A methionine on the target's helix sits in the middle of the binding site, with acidic residues on one side and, on the other, a hydrophobic groove bordered by an exposed strand edge. The target is a ubiquitin-like domain-containing protein from Bacillota, possibly one domain of it, and the binder is an 84-residue minibinder. All structures and binding outcomes here come from calculation, and none from measurement.

Target sequence: MDYIMITLQTADGRQADLKVPAFVPVGDLLDMLEEALQLRKGPQTRLQAEPLGRILQSAKTLGEQGVCHGALLTVIS

Starting binder: GITKEDLEYLKNYAIENGLYDEKNKPKKLEDIKDPRVREIYDKIEKELSEEIMKMVFEFFRENGASSPPMLLRIFKRFIIIRAQ

Each candidate is compared with the template, the best design so far. Mutations are in the binder, and the partners a binder residue touches belong to the target.

Candidate 1 is K25Y+R61P+Q84Y. Binder Arg61 touches Pro25 and forms a salt bridge with Glu64, Gln84 grazes Gln15, and Lys25 has no steady partner. Predicted affinity decreases sharply, and no reliable pose emerges. Proline may disrupt the binder's third helix, although its effect is not isolated.

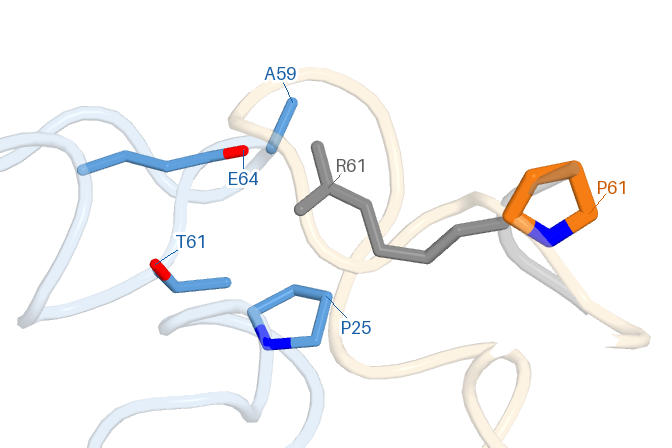
R61P overlaid on the template's pose near target Pro25 and Glu64, with the old side chain gray, the new orange and target residues blue. Throughout, dashed lines are the polar contacts of just the one model drawn; the text goes by what most predictions agree on, which may be fewer bonds.

Candidate 2, F57I+I79L+I80V, changes three hydrophobic residues. Phe57 covers Val24, Pro25 and Asp28, Ile79 meets Met32 and Leu33, and Ile80 pairs its backbone with Lys19. The modelled interface holds level. Ile57 keeps only Val24, Leu79 adds Val20, Val80 stays paired and Phe75 reaches Met32, so losses and gains may cancel.

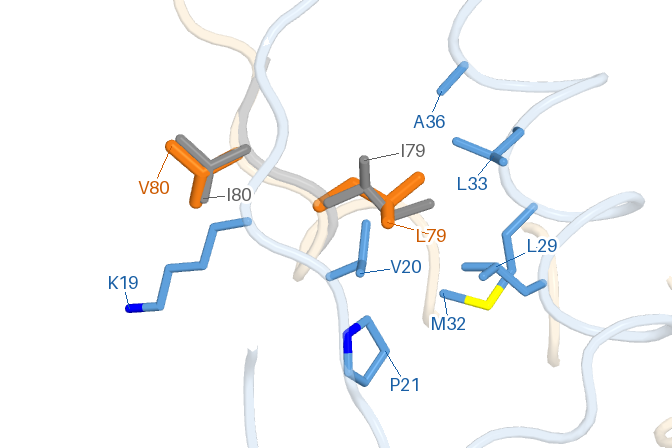
I79L+I80V beside target Lys19, Val20, Met32 and Leu33.

Candidate 3, R82N, alters a strand residue that lies against Asp17 and hydrogen-bonds to its backbone. Predicted affinity is essentially unchanged. Asn82 keeps both contacts, plausibly because backbone pairing does not require arginine.

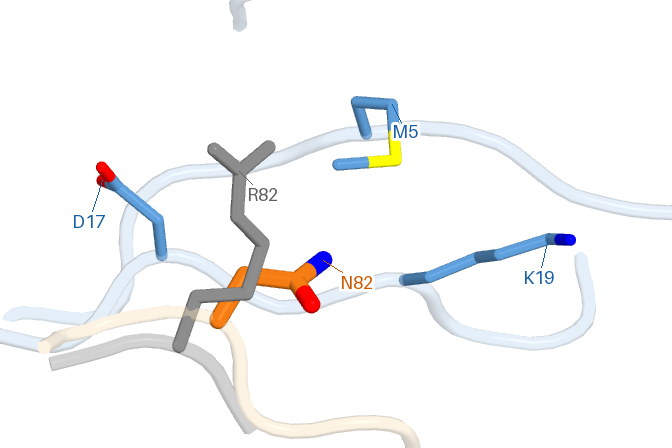
R82N with target Met5, Asp17 and Lys19.

Candidate 4, K76A, shortens a fourth-helix residue resting on Glu35. The modelled interface improves, and this becomes the template. Ala76 touches Met32 as well as Glu35, and neighboring Phe75 also reaches Met32. The smaller side chain probably lets the two helices settle together.

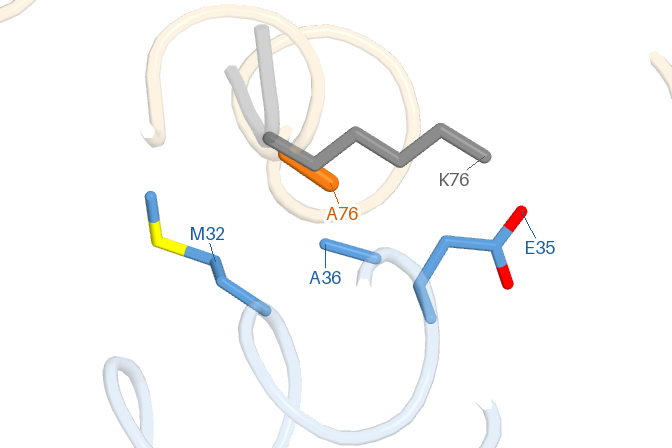
K76A facing target Met32, Glu35 and Ala36.

Candidate 5 is S67F+I80E. Loop residue Ser67 hydrogen-bonds to Asp28, and Ile80 pairs with Lys19. The result is a predicted loss. Phe67 only brushes Asp28, Glu80 touches Lys19 without the backbone bond, and Phe75 leaves Met32. A bulky loop residue, looser strand pairing or both could be responsible.

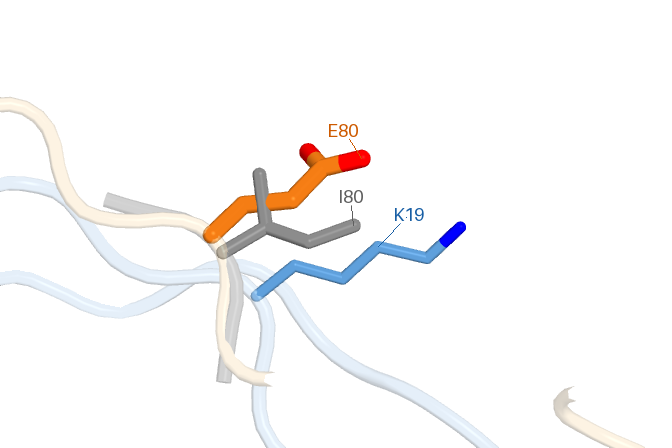
I80E beside target Lys19.

Candidate 6, F57I+F75D+A76T, changes three residues that touch Met32, with Phe57 also covering Phe23, Val24 and Asp28. It is strongly disfavored by the calculation and has no dependable pose. Burying aspartate's charge against methionine is a plausible cause, though the other mutations may contribute.

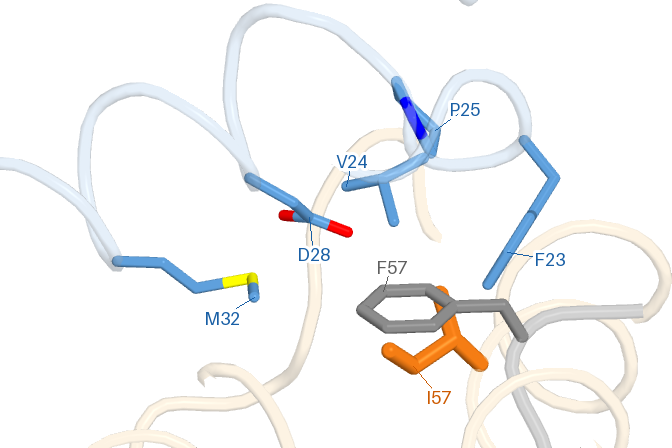
F57I overlaid on the template's pose near target Phe23, Val24, Asp28 and Met32.

In candidate 7, R73T+F75L+R82G, the original Arg73 grazes Glu35, Phe75 rests on Met32 and Arg82 pairs with Asp17. The modelled interface deteriorates. Thr73 meets Glu35, but Leu75 scarcely reaches Met32, Gly82 loses steady contact and Ile81 leaves Leu37. Flexible glycine may loosen the strand.

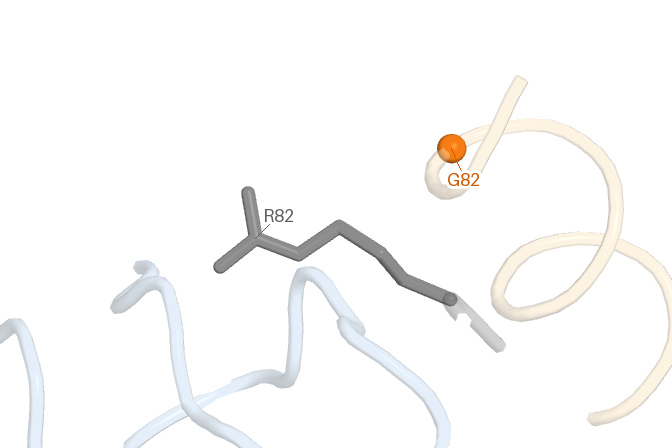
R82G, with the old binder overlaid on the new pose.

Candidate 8 is S66K+R82L. Ser66 lacks a steady partner, while Arg82 pairs with Asp17. Predicted affinity increases greatly, and both mutations enter the template. Leu82 keeps the pairing and adds Met5, Lys66 makes no steady contact, and Arg73 gains a salt bridge with Glu35. Leucine's hydrophobic contact is a likely contributor, but lysine may also complement the acidic surface.

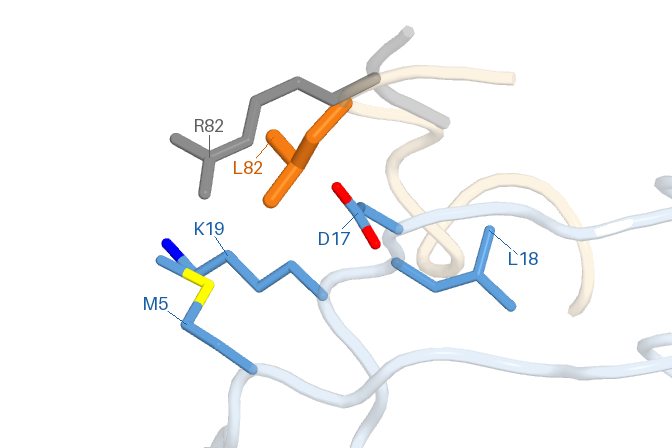
R82L with target Met5, Asp17, Leu18 and Lys19.

Candidate 9, S49G+I80E+L82R, alters Ser49, which has no steady contact, Ile80 on Lys19, and Leu82 on Met5 and Asp17. A large predicted loss follows, with no trustworthy pose. Replacing two hydrophobic strand residues with charged ones may undo their packing, and glycine may loosen its loop.

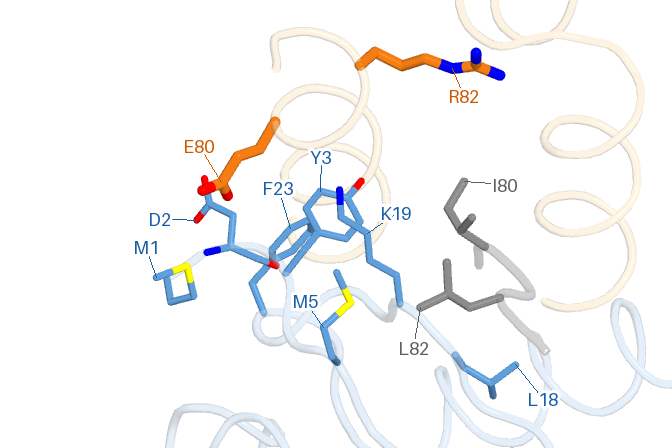
I80E+L82R overlaid on the template's pose near target Tyr3, Met5 and Lys19.

Candidate 10 is S67P+A83S+Q84T. Ser67 hydrogen-bonds to Asp28, Ala83 pairs with Asp17, and Gln84 skims Gln15 and Leu37. The calculation favors it, making it the template. Pro67 rests on Asp28, Ser83 adds a hydrogen bond to Asp17, and Thr84 stays peripheral. Lys66 now forms salt bridges with Asp28 and Asp31, perhaps because proline stiffens the loop, though no mutation is isolated.

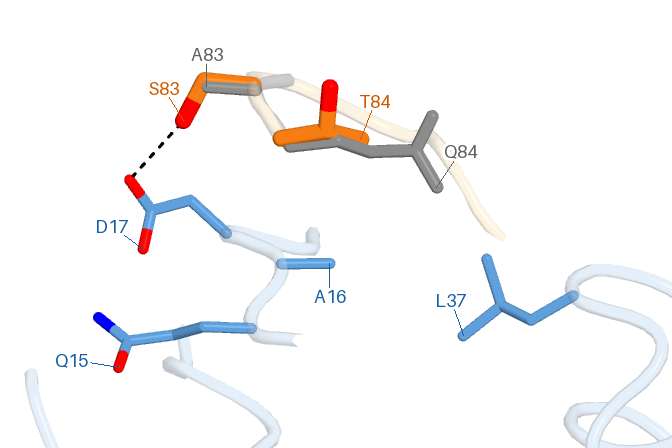
A83S+Q84T near target Gln15, Ala16, Asp17 and Leu37.

Candidate 11, K66N+I79Y+I81V, changes that lysine and two groove residues. Ile79 touches Leu18, Val20, Met32, Leu33 and Ala36, while Ile81 touches Leu18 and Leu37. The modelled interface deteriorates severely. Asn66 hydrogen-bonds to Asp28, Tyr79 moves to Pro21, and Val81 takes over the Lys19 pairing from binder Ile80. Tyrosine may be too large for the groove, shifting the strand's register.

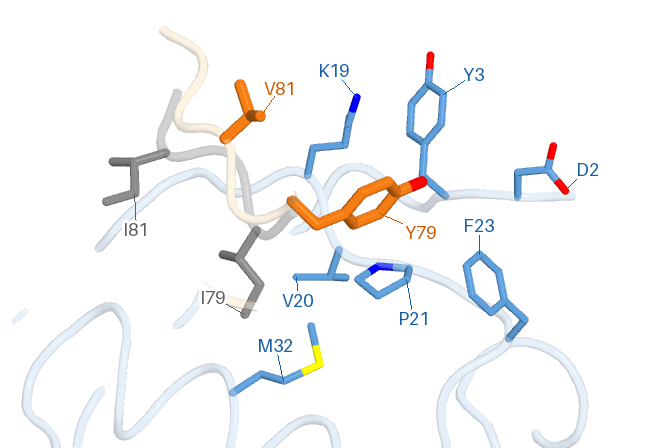
I79Y+I81V near target Lys19, Val20, Pro21 and Met32.

Candidate 12, R73W+I81A, replaces the arginine bridging to Glu35 and the isoleucine on Leu18 and Leu37. Predicted affinity decreases steeply. Trp73 still touches Glu35 but cannot form a salt bridge, and Ala81 has no steady partner. Alanine is probably too short to fill the groove.

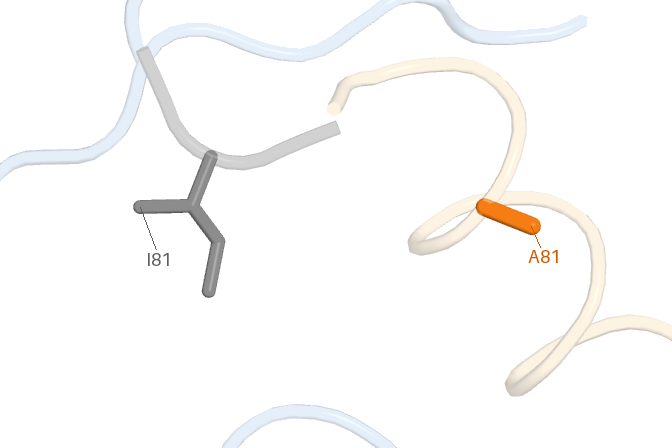
I81A, with the old binder overlaid on the new pose.

Candidate 13, F57V+F75D, changes Phe57, on Val24, Pro25 and Asp28, and Phe75, on Met32. The predicted loss is large, and no reliable pose results. Both Asp75 candidates fare alike, suggesting that charge is unwelcome there, although both also lose the ring of binder Phe57.

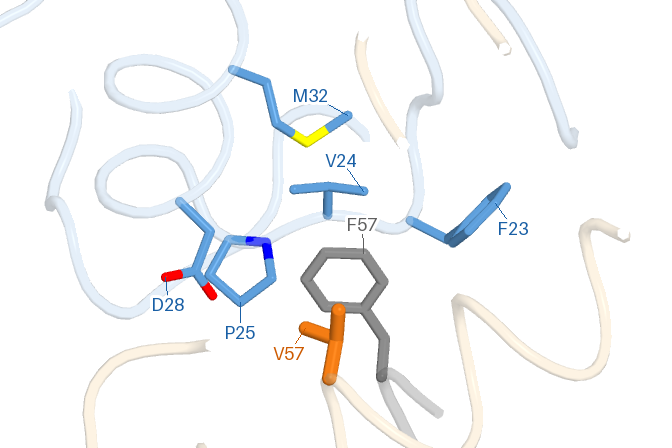
F57V overlaid on the template's pose near target Val24, Pro25 and Asp28.

Candidate 14 is E50K+I80E. Glu50 touches Tyr3 and the like-charged Asp2, and Ile80 pairs with Lys19. The calculation shows no clear preference. Lys50 forms a salt bridge with Asp2, and Glu80 retains its pairing. Lys54 stops packing against Asp2, which may offset the new bridge.

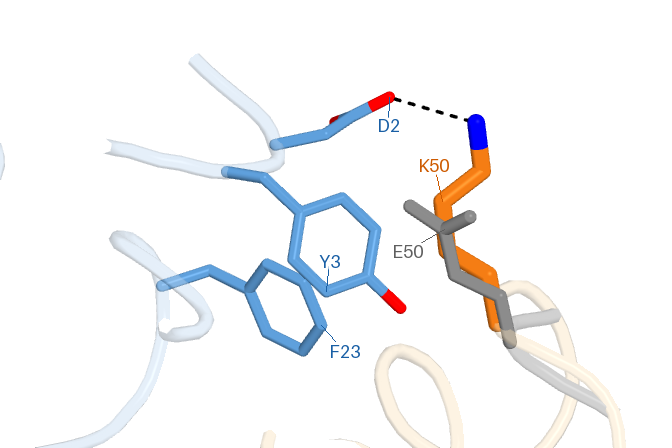
E50K with target Asp2, Tyr3 and Phe23.

Candidate 15, K66S+L71I, changes the lysine bridging Asp28 and Asp31 and a leucine without steady contact. Predicted affinity stays about level. Ser66 hydrogen-bonds to Asp28, Ile71 remains unengaged and Phe57 gains Met32. The lost salt bridges may be worth little because water competes for them.

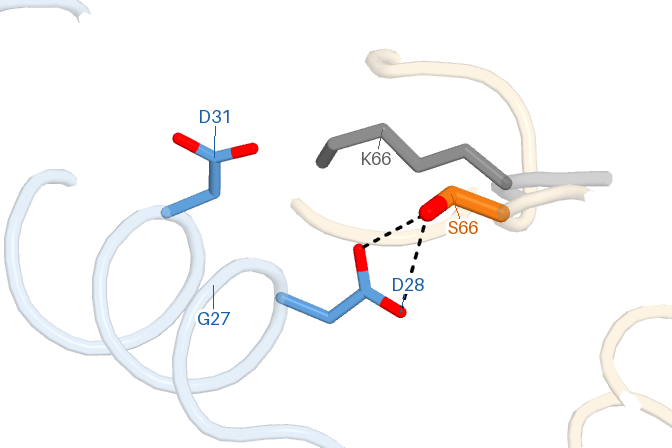
K66S beside target Gly27, Asp28 and Asp31.

Candidate 16 is R61F+A76K. Arg61 bridges to Glu64, and Ala76 sits against Met32 and Glu35. The calculation strongly disfavors the pair. Phe61 has no steady partner, Lys76 retains both neighbors, and Ile79 loses Leu18. Restoring lysine reverses a favorable single mutation and may crowd the helices, while the lost bridge could add to the cost.

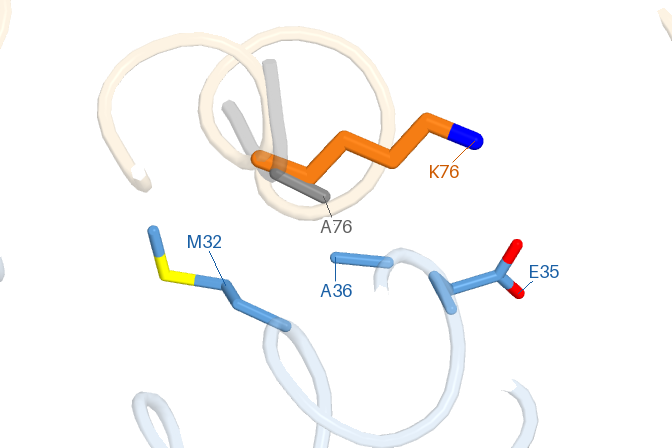
A76K facing target Met32, Glu35 and Ala36.

Candidate 17, I80E+I81R, replaces Ile80 on Lys19 and Ile81 on Leu18 and Leu37. Predicted affinity decreases. Glu80 loses the pairing and merely grazes Ala36, and Arg81 makes no steady contact. The hydrophobic groove probably accommodates arginine's charge poorly.

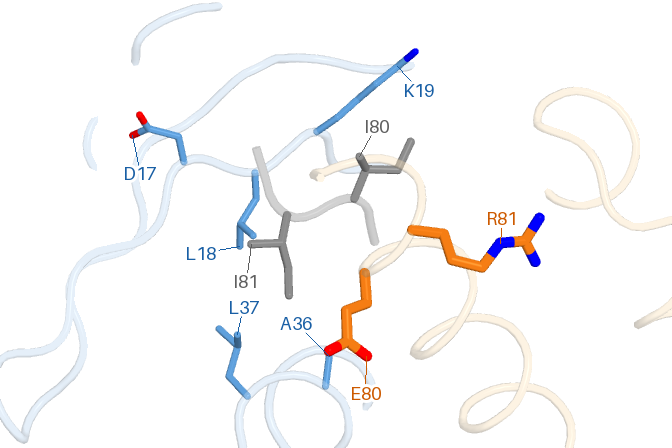
I80E+I81R near target Leu18, Lys19, Ala36 and Leu37.

Candidate 18 is K66Y+R73E+F78A. Lys66 bridges to Asp28 and Asp31, Arg73 bridges to Glu35, and Phe78 brushes Tyr3 and Lys19. The modelled interface is no better or worse. Tyr66 skims Asp28, Glu73 lies against like-charged Glu35, and Ala78 gains a backbone hydrogen bond to Tyr3. The contacts do not fully explain this tolerance.

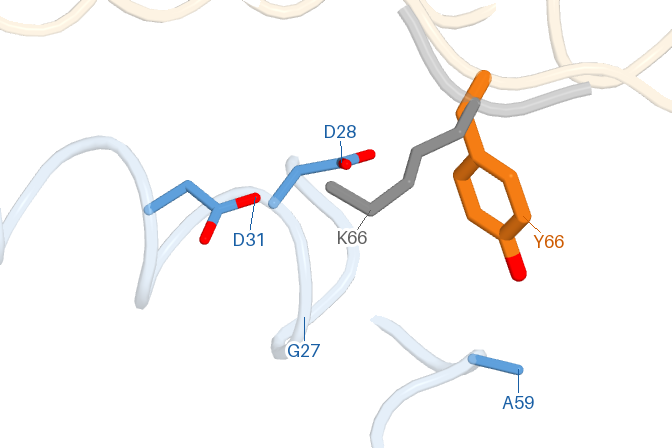
K66Y near target Gly27, Asp28, Asp31 and Ala59.

Candidate 19 is E50K alone, at the glutamate touching Asp2 and Tyr3. Predicted affinity hardly moves. Lys50 again bridges to Asp2 as Lys54 loses its packing there, possibly an even trade. Comparison with candidate 14 suggests that binder Glu80 is tolerated when backbone pairing survives.

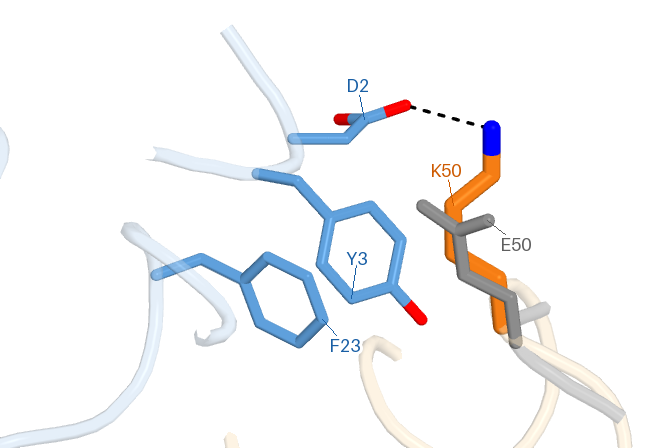
E50K beside target Asp2, Tyr3 and Phe23.

The best design is candidate 10, which carries S66K+S67P+K76A+R82L+A83S+Q84T and shows a large predicted gain over the start, with a confidently modelled interface.

Final binder: GITKEDLEYLKNYAIENGLYDEKNKPKKLEDIKDPRVREIYDKIEKELSEEIMKMVFEFFRENGAKPPPMLLRIFARFIIILST

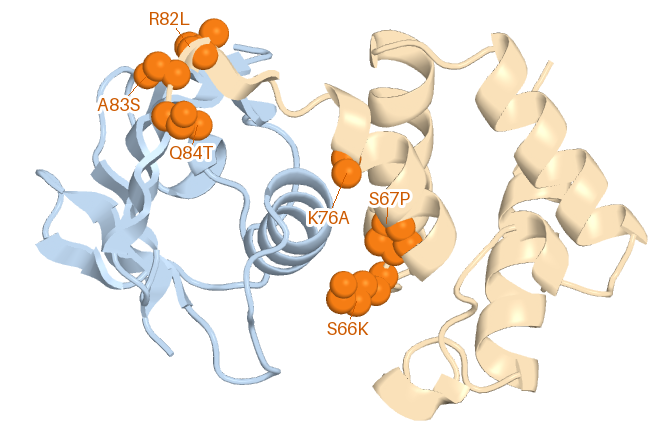
The final complex, with the target pale blue, the binder pale orange and side chains that differ from the start as orange spheres.

The predictions favor a binder strand whose positions 80, 82 and 83 pair with the backbone of target Lys19 and Asp17. Aliphatic side chains fill the adjoining groove: isoleucine or leucine at binder position 79, and isoleucine at 81. Leu82 extends the packing to target Met5. Around target Met32, the favored arrangement is Leu72, Phe75 and a small Ala76, while Phe57 covers target Val24 and Pro25 and Arg61 reaches target Glu64. Lys66, Pro67 and Ser83 accompany predicted gains, though, like Leu82, none is tested alone. Salt bridges from binder positions 50, 66 and 73 appear dispensable.

The changes to avoid, inferred mostly from combined mutations, are aspartate at binder position 75, lysine at 76, a large aromatic at 79, a tiny or charged residue at 81, glycine at 82, and proline or phenylalanine at 61.